# Shaping a minibinder against a CBM2 domain-containing protein

The target is a CBM2 domain-containing protein from Micromonosporaceae, or possibly one domain of it: MSHRSFAVAAGFAASLLMPVAPAAAAADEVCNIGYVTNGDTRSFTAGIVITNIGPSTLYGWTLKFSLPAGQTFINGWEADFKVDGQDVTGTSLQYNKDVQRGGSVTVGFNAHGNATTPGPAEFRVNNYVCTTG

The starting design is a helical minibinder of 90 residues: SLMEFMKKISQLKNELYGFATYLARKLKKGEFENPQDALIAFLELAEELQKEFGETKDAFPGIDSSEYLQRFMFLVNASEKKIKEEIAKS

The site is a face of β-strands bordered by loops. Binder helix 1 runs from the target's loop residues Y95 and E78 across its strand residues T106, S104 and V49. Binder helix 3 lies over target V36 to N38, T45 to G47 and W77.

All structures and changes in binding described here come from computation, not from laboratory measurement. Each variant adds mutations to the baseline, the best binder so far, and is compared with it. Mutations are always in the binder.

## The two helices on the strand face

Variant 1 is M3→E + M6→I + Y17→I. In the baseline, binder M3 rests against target Q94 and Y95, binder M6 against target E78 and Y95, and binder Y17 against target G34 and V49. The result is a large predicted loss, with no reliable placement of the binder. Altering both ends of the helix 1 contact may remove too much packing at once.

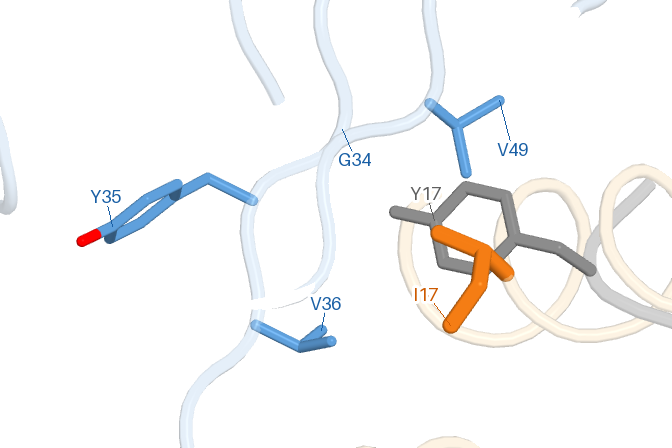
Y17→I near target G34, V36 and V49, with the old side chain in gray, the new one in orange and target residues in blue. Here and below, any dashes link polar atoms that lie close in one sampled model; some don't hold up in repeat predictions, and the text doesn't count them.

Variant 2 combines K13→T + F74→Y + A78→L. Binder K13 forms a salt bridge with target E78 and touches target T106. Binder F74 covers target V36 to N38 and T45 to G47, and binder A78 meets target V36. The calculation strongly disfavors the set and finds no convincing complex. An added hydroxyl or a bulkier leucine could crowd helix 3 off the strands.

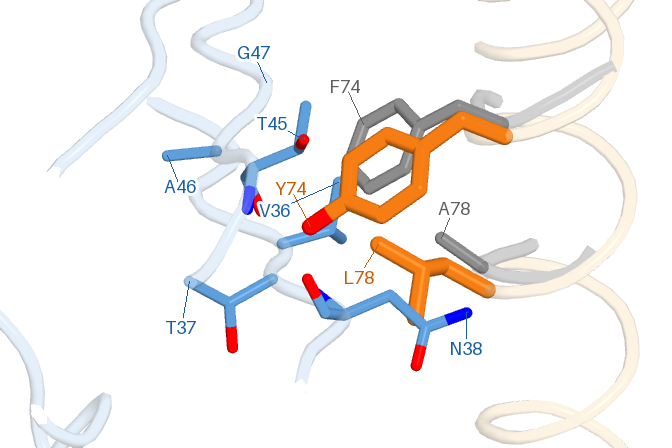
F74→Y and A78→L overlaid on the baseline pose, beside target V36 to N38 and T45 to G47.

In variant 3, L75→I + K81→M, the original leucine grazes target V36 and T106, and the lysine hydrogen-bonds to the backbone of target T37. The pair is expected to hurt. Binder I75 settles against target T106, but binder M81 holds no contact, and the pose shifts, gaining contacts with target R4 while loosening helix 1 from the site. Methionine's inability to donate that hydrogen bond may contribute.

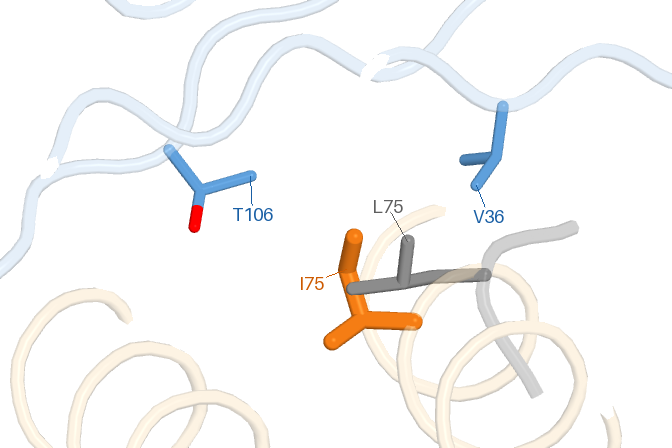
L75→I beside target V36 and T106.

Variant 4, K7→Y + R25→M + L75→R, alters light contacts: the lysine with target Y95, the arginine with target G133, and the leucine with target V36 and T106. It is predicted to be very damaging. No dependable pose emerges, perhaps because a charge at binder position 75 is costly to bury against the strands.

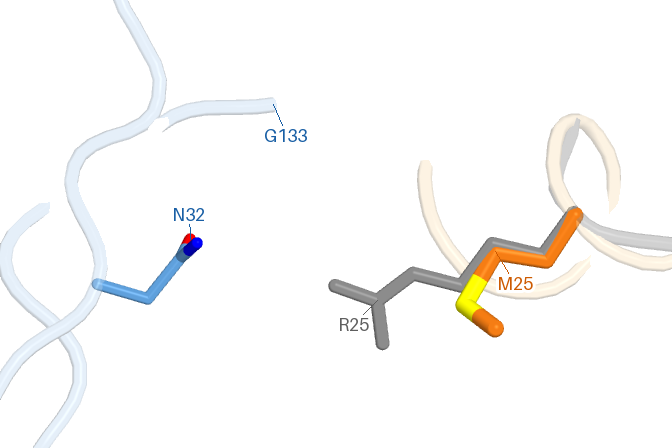
R25→M overlaid on the baseline pose, near target N32 and G133.

## The target's loops and the neighboring strands

Variant 5 is M6→R + A78→V. The methionine lies against target E78 and Y95, and the alanine against target V36. This brings a large predicted gain, and both mutations enter the baseline. Binder R6 forms a salt bridge with target E78, which binder K13 gives up, and still lies along target Y95. Binder V78 keeps the contact with target V36. Arginine plausibly suits an acid next to an aromatic ring, while valine adds a little nonpolar surface, but their contributions cannot be separated.

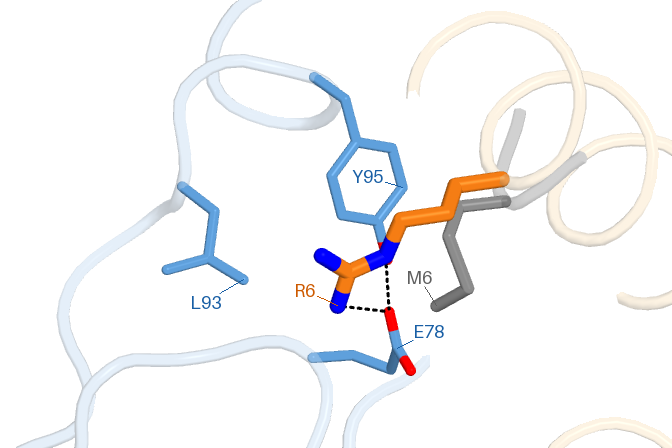
M6→R among target E78, L93 and Y95.

Variant 6 makes M3→E + S79→Y. The methionine touches target Y95, while the serine has no lasting partner. The calculation favors the pair, which is carried forward. The pose shifts: binder Y79 and F74 gain contact with target V36, binder L75 meets target T106, and binder K81 loses its hydrogen bond. Binder E3 only brushes target Q94 and Y95. Broader packing by helix 3 is a likely explanation, though either mutation could drive the shift.

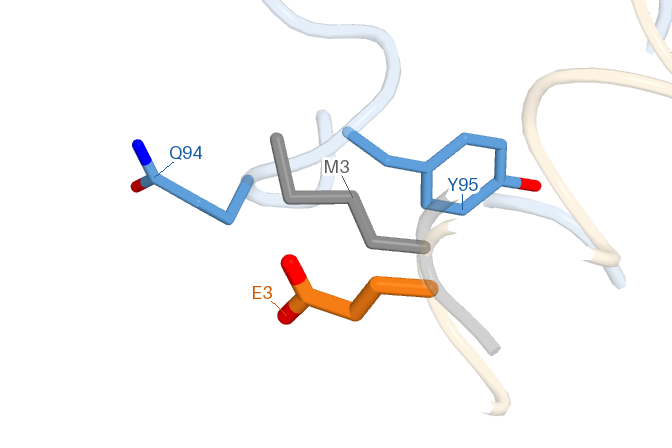
M3→E next to target Q94 and Y95.

Variant 7, K13→T + L75→I, replaces side chains that both rest on target T106. It is expected to hurt badly. The threonine barely reaches that residue and the isoleucine loses it. In the shifted pose, binder S10 and N14 gain hydrogen bonds, but binder R6 loses its salt bridge. Weaker packing around target T106 may outweigh the new bonds.

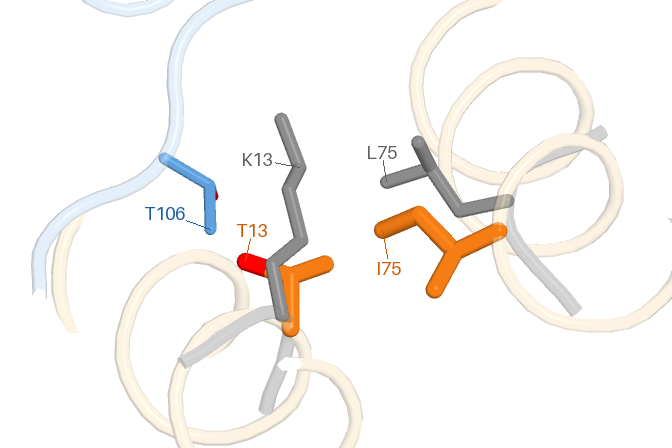
K13→T and L75→I around target T106, with the old binder overlaid on the new pose.

With R6→L + Y79→R, variant 8 changes the arginine that engages target E78 and Y95 and the tyrosine that covers target V36. A large predicted loss follows, and the binder's position becomes uncertain. Leucine cannot pair with an acid and arginine is a poor partner for valine, so both helices probably suffer.

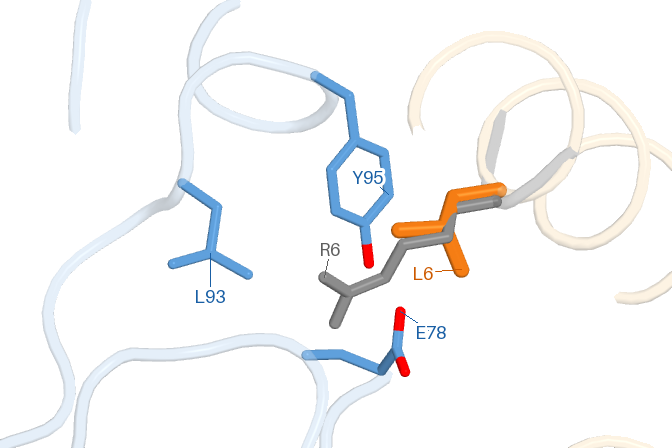
R6→L overlaid on the baseline pose, with target E78, L93 and Y95.

Variant 9 is T21→E + L75→I. The threonine makes no stable target contact, while the leucine sits on target T106. The combination is strongly disfavored by the calculation. Binder E21 finds no partner, and binder I75 only skims target T106. Binder R6 loses its salt bridge and binder F74 its contact with target T37. Isoleucine branches close to the backbone and may fit this helical position less well than leucine.

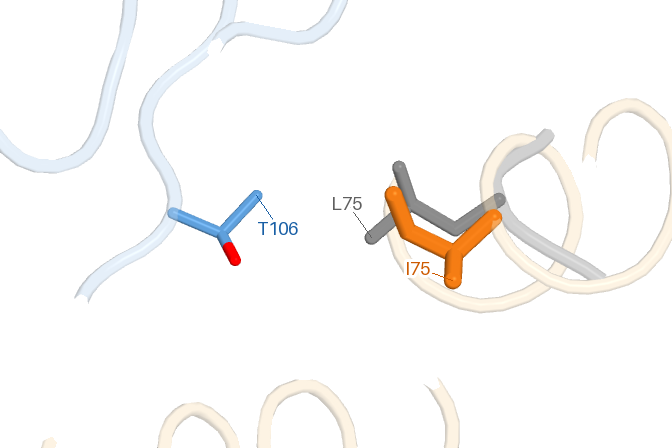
L75→I at target T106, with the old binder overlaid on the new pose.

In variant 10, R6→G + K7→V, both original side chains lie against target Y95, and the arginine also pairs with target E78. The change is predicted to be severely damaging, leaving no well-defined complex. Short replacements probably cannot reach the ring, and both are poorer helix formers.

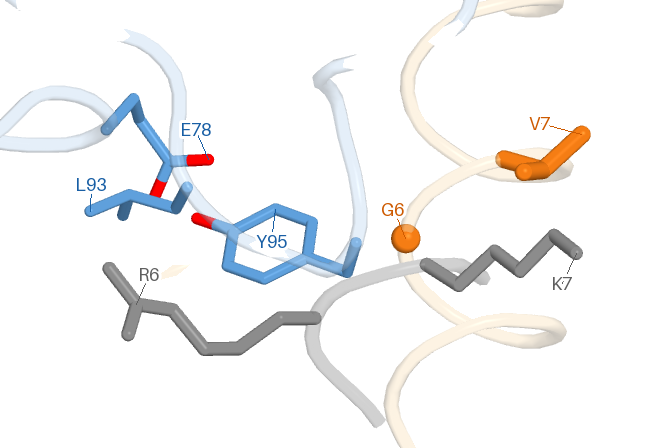
R6→G and K7→V facing target E78, L93 and Y95.

## The rim and the center of the interface

Variant 11, T21→E + A88→E, changes positions with no steady hold on the target. The predicted loss is large. Neither glutamate makes a lasting contact, yet the salt bridge to target E78 passes from binder R6 to binder K13. Added negative charge may act indirectly, but the local contacts do not explain the result.

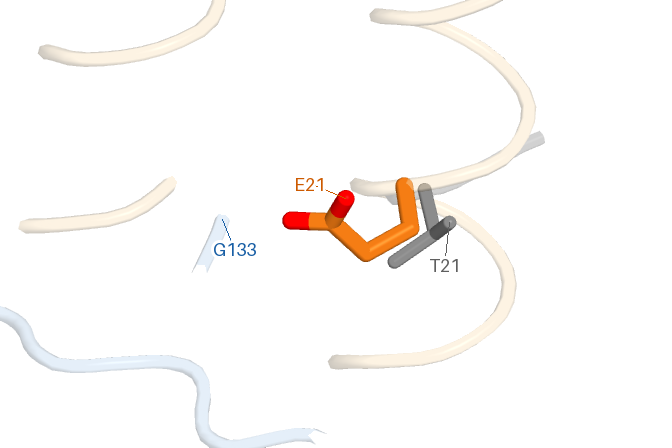
T21→E with target G133.

Variant 12 is F74→L + L75→V. The phenylalanine spans target V36 to N38 and T45 to G47, and the leucine touches target T106. Shrinking both is expected to hurt greatly, and no trustworthy pose remains. Target G47 has no side chain, so it likely leaves a shallow floor that a flat ring covers better than leucine can.

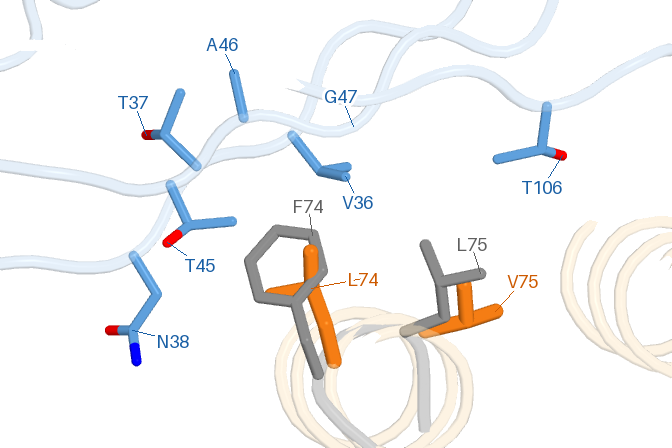
F74→L and L75→V overlaid on the baseline pose, with target V36 to N38, T45 to G47 and T106.

Variant 13 joins T21→E + Q36→E + K81→G, none at a position that consistently touches the target in the baseline. The calculation heavily disfavors it and cannot place the binder with confidence. Contacts offer no explanation, although glycine may weaken helix 3 and each mutation makes the binder more negative.

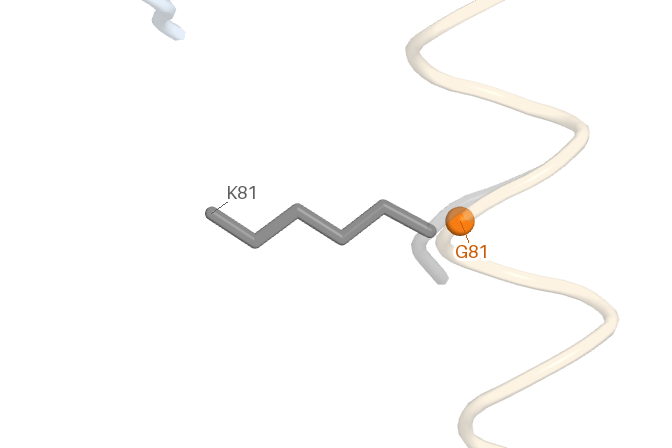
K81→G, with no target residue close enough to be drawn.

Variant 14 is K13→T + A88→E + S90→N. Of the original residues, only the lysine has a steady contact, with target T106. The outcome is a predicted loss. Threonine preserves that contact, the other new residues remain free of the target, and binder E3 reaches target Q94. The salt bridge from binder R6 disappears, which may contribute.

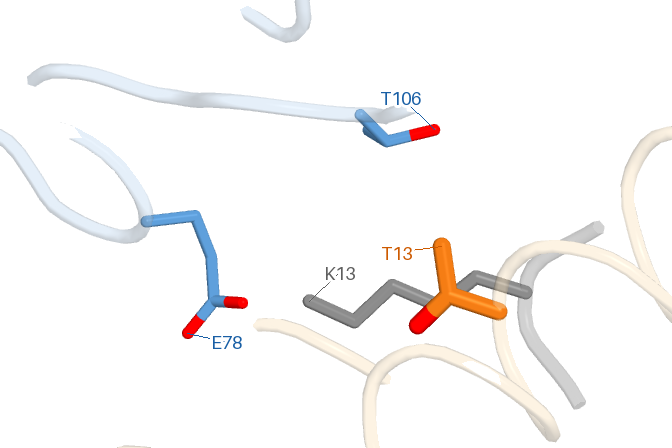
K13→T near target E78 and T106.

Variant 15, K13→T + T21→E + Q70→E, again alters the lysine on target T106 along with positions that lack stable contacts. It is predicted to be damaging. Binder T13 stays on target T106 and binder Y17 gains target S104, but neither glutamate engages and binder R6 loses its salt bridge. The more negative charge is again a possible cause.

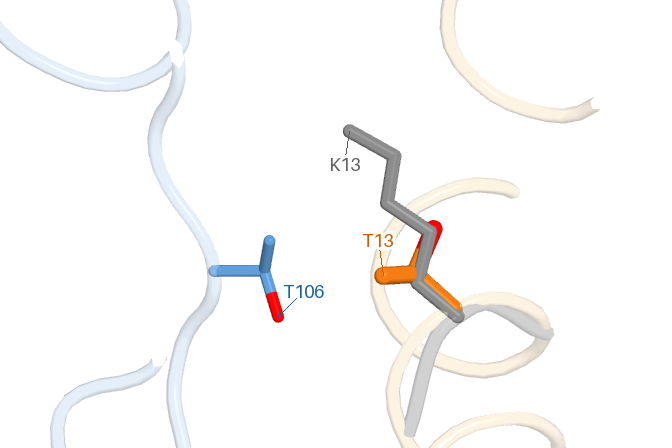
K13→T at target T106, with the old binder overlaid on the new pose.

## Aromatic and polar contacts across the site

Variant 16 makes R6→Y + F74→E + Y79→M. The arginine engages target E78 and Y95, the phenylalanine covers the patch around target G47, and the tyrosine meets target V36. This gives a large predicted loss and no credible bound arrangement. Burying a carboxylate in place of the phenyl ring is probably costly, though the other mutations may share the blame.

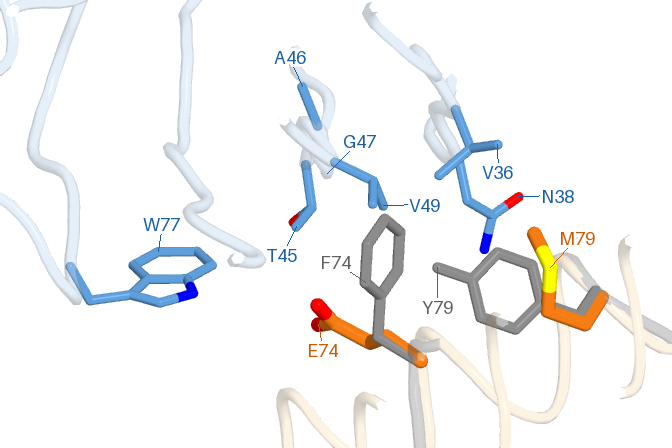
F74→E and Y79→M overlaid on the baseline pose, with target V36, N38, T45 to G47, V49 and W77.

Variant 17 is K13→T + Y17→G + A41→S. The lysine rests on target T106 and the tyrosine on target V49, while the alanine, in helix 2, has no regular target contact. The set is predicted to be advantageous and joins the baseline. The pose shifts, and binder T13 makes a backbone hydrogen bond to target T106. Binder G17 only grazes target V49 and T106, and binder S41 stays unengaged.

Nearby, binder S10 hydrogen-bonds to target E78 and touches target Y95, while binder N14 gains contact with target V105 and gives up its bond to target S104. Smaller side chains may let helix 1 settle closer to the strands. Binder R6 loses its salt bridge here too, so that loss alone need not spoil a design.

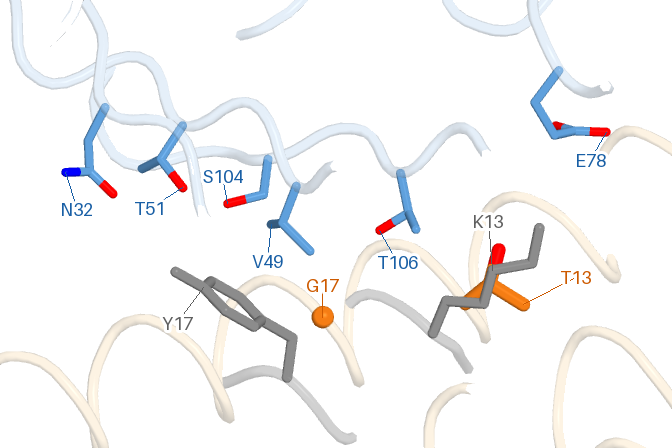
Y17→G and K13→T near target V49, E78, S104 and T106.

In variant 18, R71→D + Y79→R, the original arginine lies against target W77 and the tyrosine against target V36 and V49. The pair is expected to hurt considerably, and the binder has no settled pose. Aspartate is probably too short to cover the tryptophan, and arginine again brings charge to a nonpolar patch.

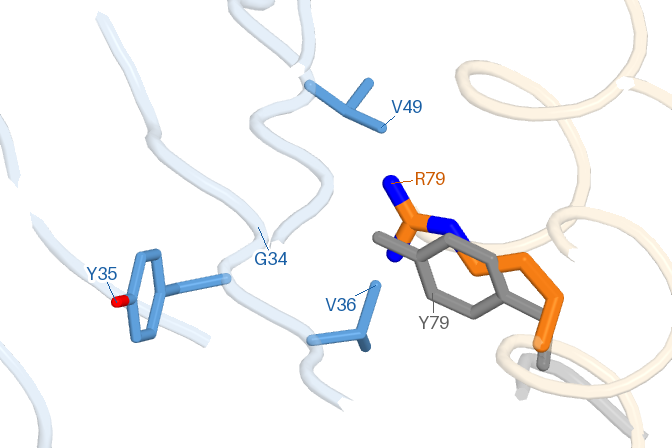
Y79→R overlaid on the baseline pose, with target G34 to V36 and V49.

Variant 19 is S10→Y + N14→T. The serine hydrogen-bonds to target E78 and touches target Y95. The asparagine lies on target S104 and V105 and bonds to the backbone of target T106. The calculation strongly disfavors the change. Binder Y10 contacts target Y95 and N96, but binder R6 and K7 lose that ring, and binder T14 retains only target S104. The bulky tyrosine seems to displace its neighbors, and neither replacement keeps the old hydrogen bonding.

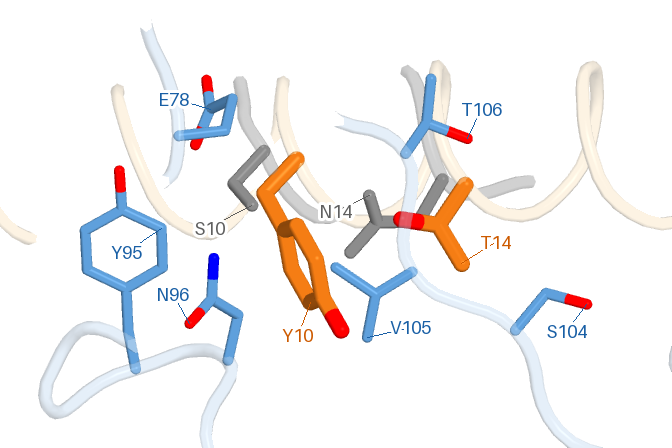
S10→Y and N14→T with target E78, Y95, N96 and S104 to T106.

## The whole interface

The best design overall is variant 17, a large predicted gain over the start, with a confidently modelled interface. It carries M3→E + M6→R + K13→T + Y17→G + A41→S + A78→V + S79→Y.

Its sequence is: SLEEFRKKISQLTNELGGFATYLARKLKKGEFENPQDALISFLELAEELQKEFGETKDAFPGIDSSEYLQRFMFLVNVYEKKIKEEIAKS

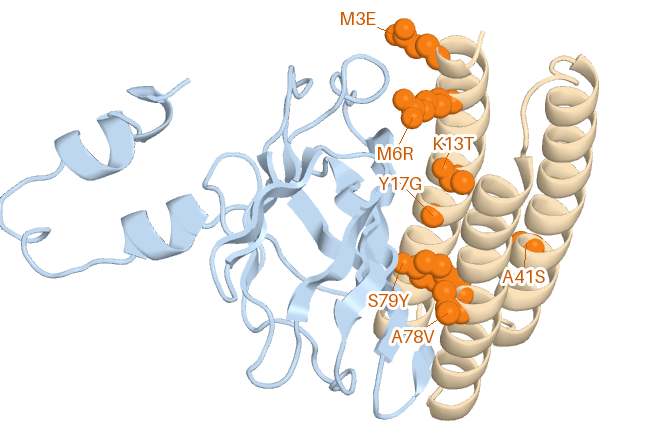
The final complex, with the target in pale blue, the binder in pale orange and side chains that differ from the start as orange spheres.

Because mutations always come in groups, preferences at single positions are inferences. On helix 3, the predictions favor broad, mostly nonpolar coverage of the strands. Binder F74 supplies a flat ring over target T37, N38 and T45 to G47, and binder L75 rests on target T106. A compact valine at binder position 78 meets target V36, an aromatic ring at 79 covers target V36 and V49, and a long arginine at 71 lies against target W77.

On helix 1, they favor long, basic side chains at binder positions 6 and 7 against target Y95. Small polar residues follow: binder S10 bonds to target E78, and binder T13 and N14 to target T106. Binder position 17 can do without its ring in this setting, and binder R25 reaches target N32 at the edge. Threonine at 13 is favored only alongside Y17→G + A41→S, so it should not be read as helpful on its own.

The predictions disfavor combinations that replace binder R6, F74 or L75, put arginine at 79 or bulk at 10, or add glutamate at the peripheral positions 21, 36, 70 and 88. Overall, they favor a binder that covers the target's strands with nonpolar side chains from one helix while the other holds target Y95 and hydrogen-bonds to target E78 and T106.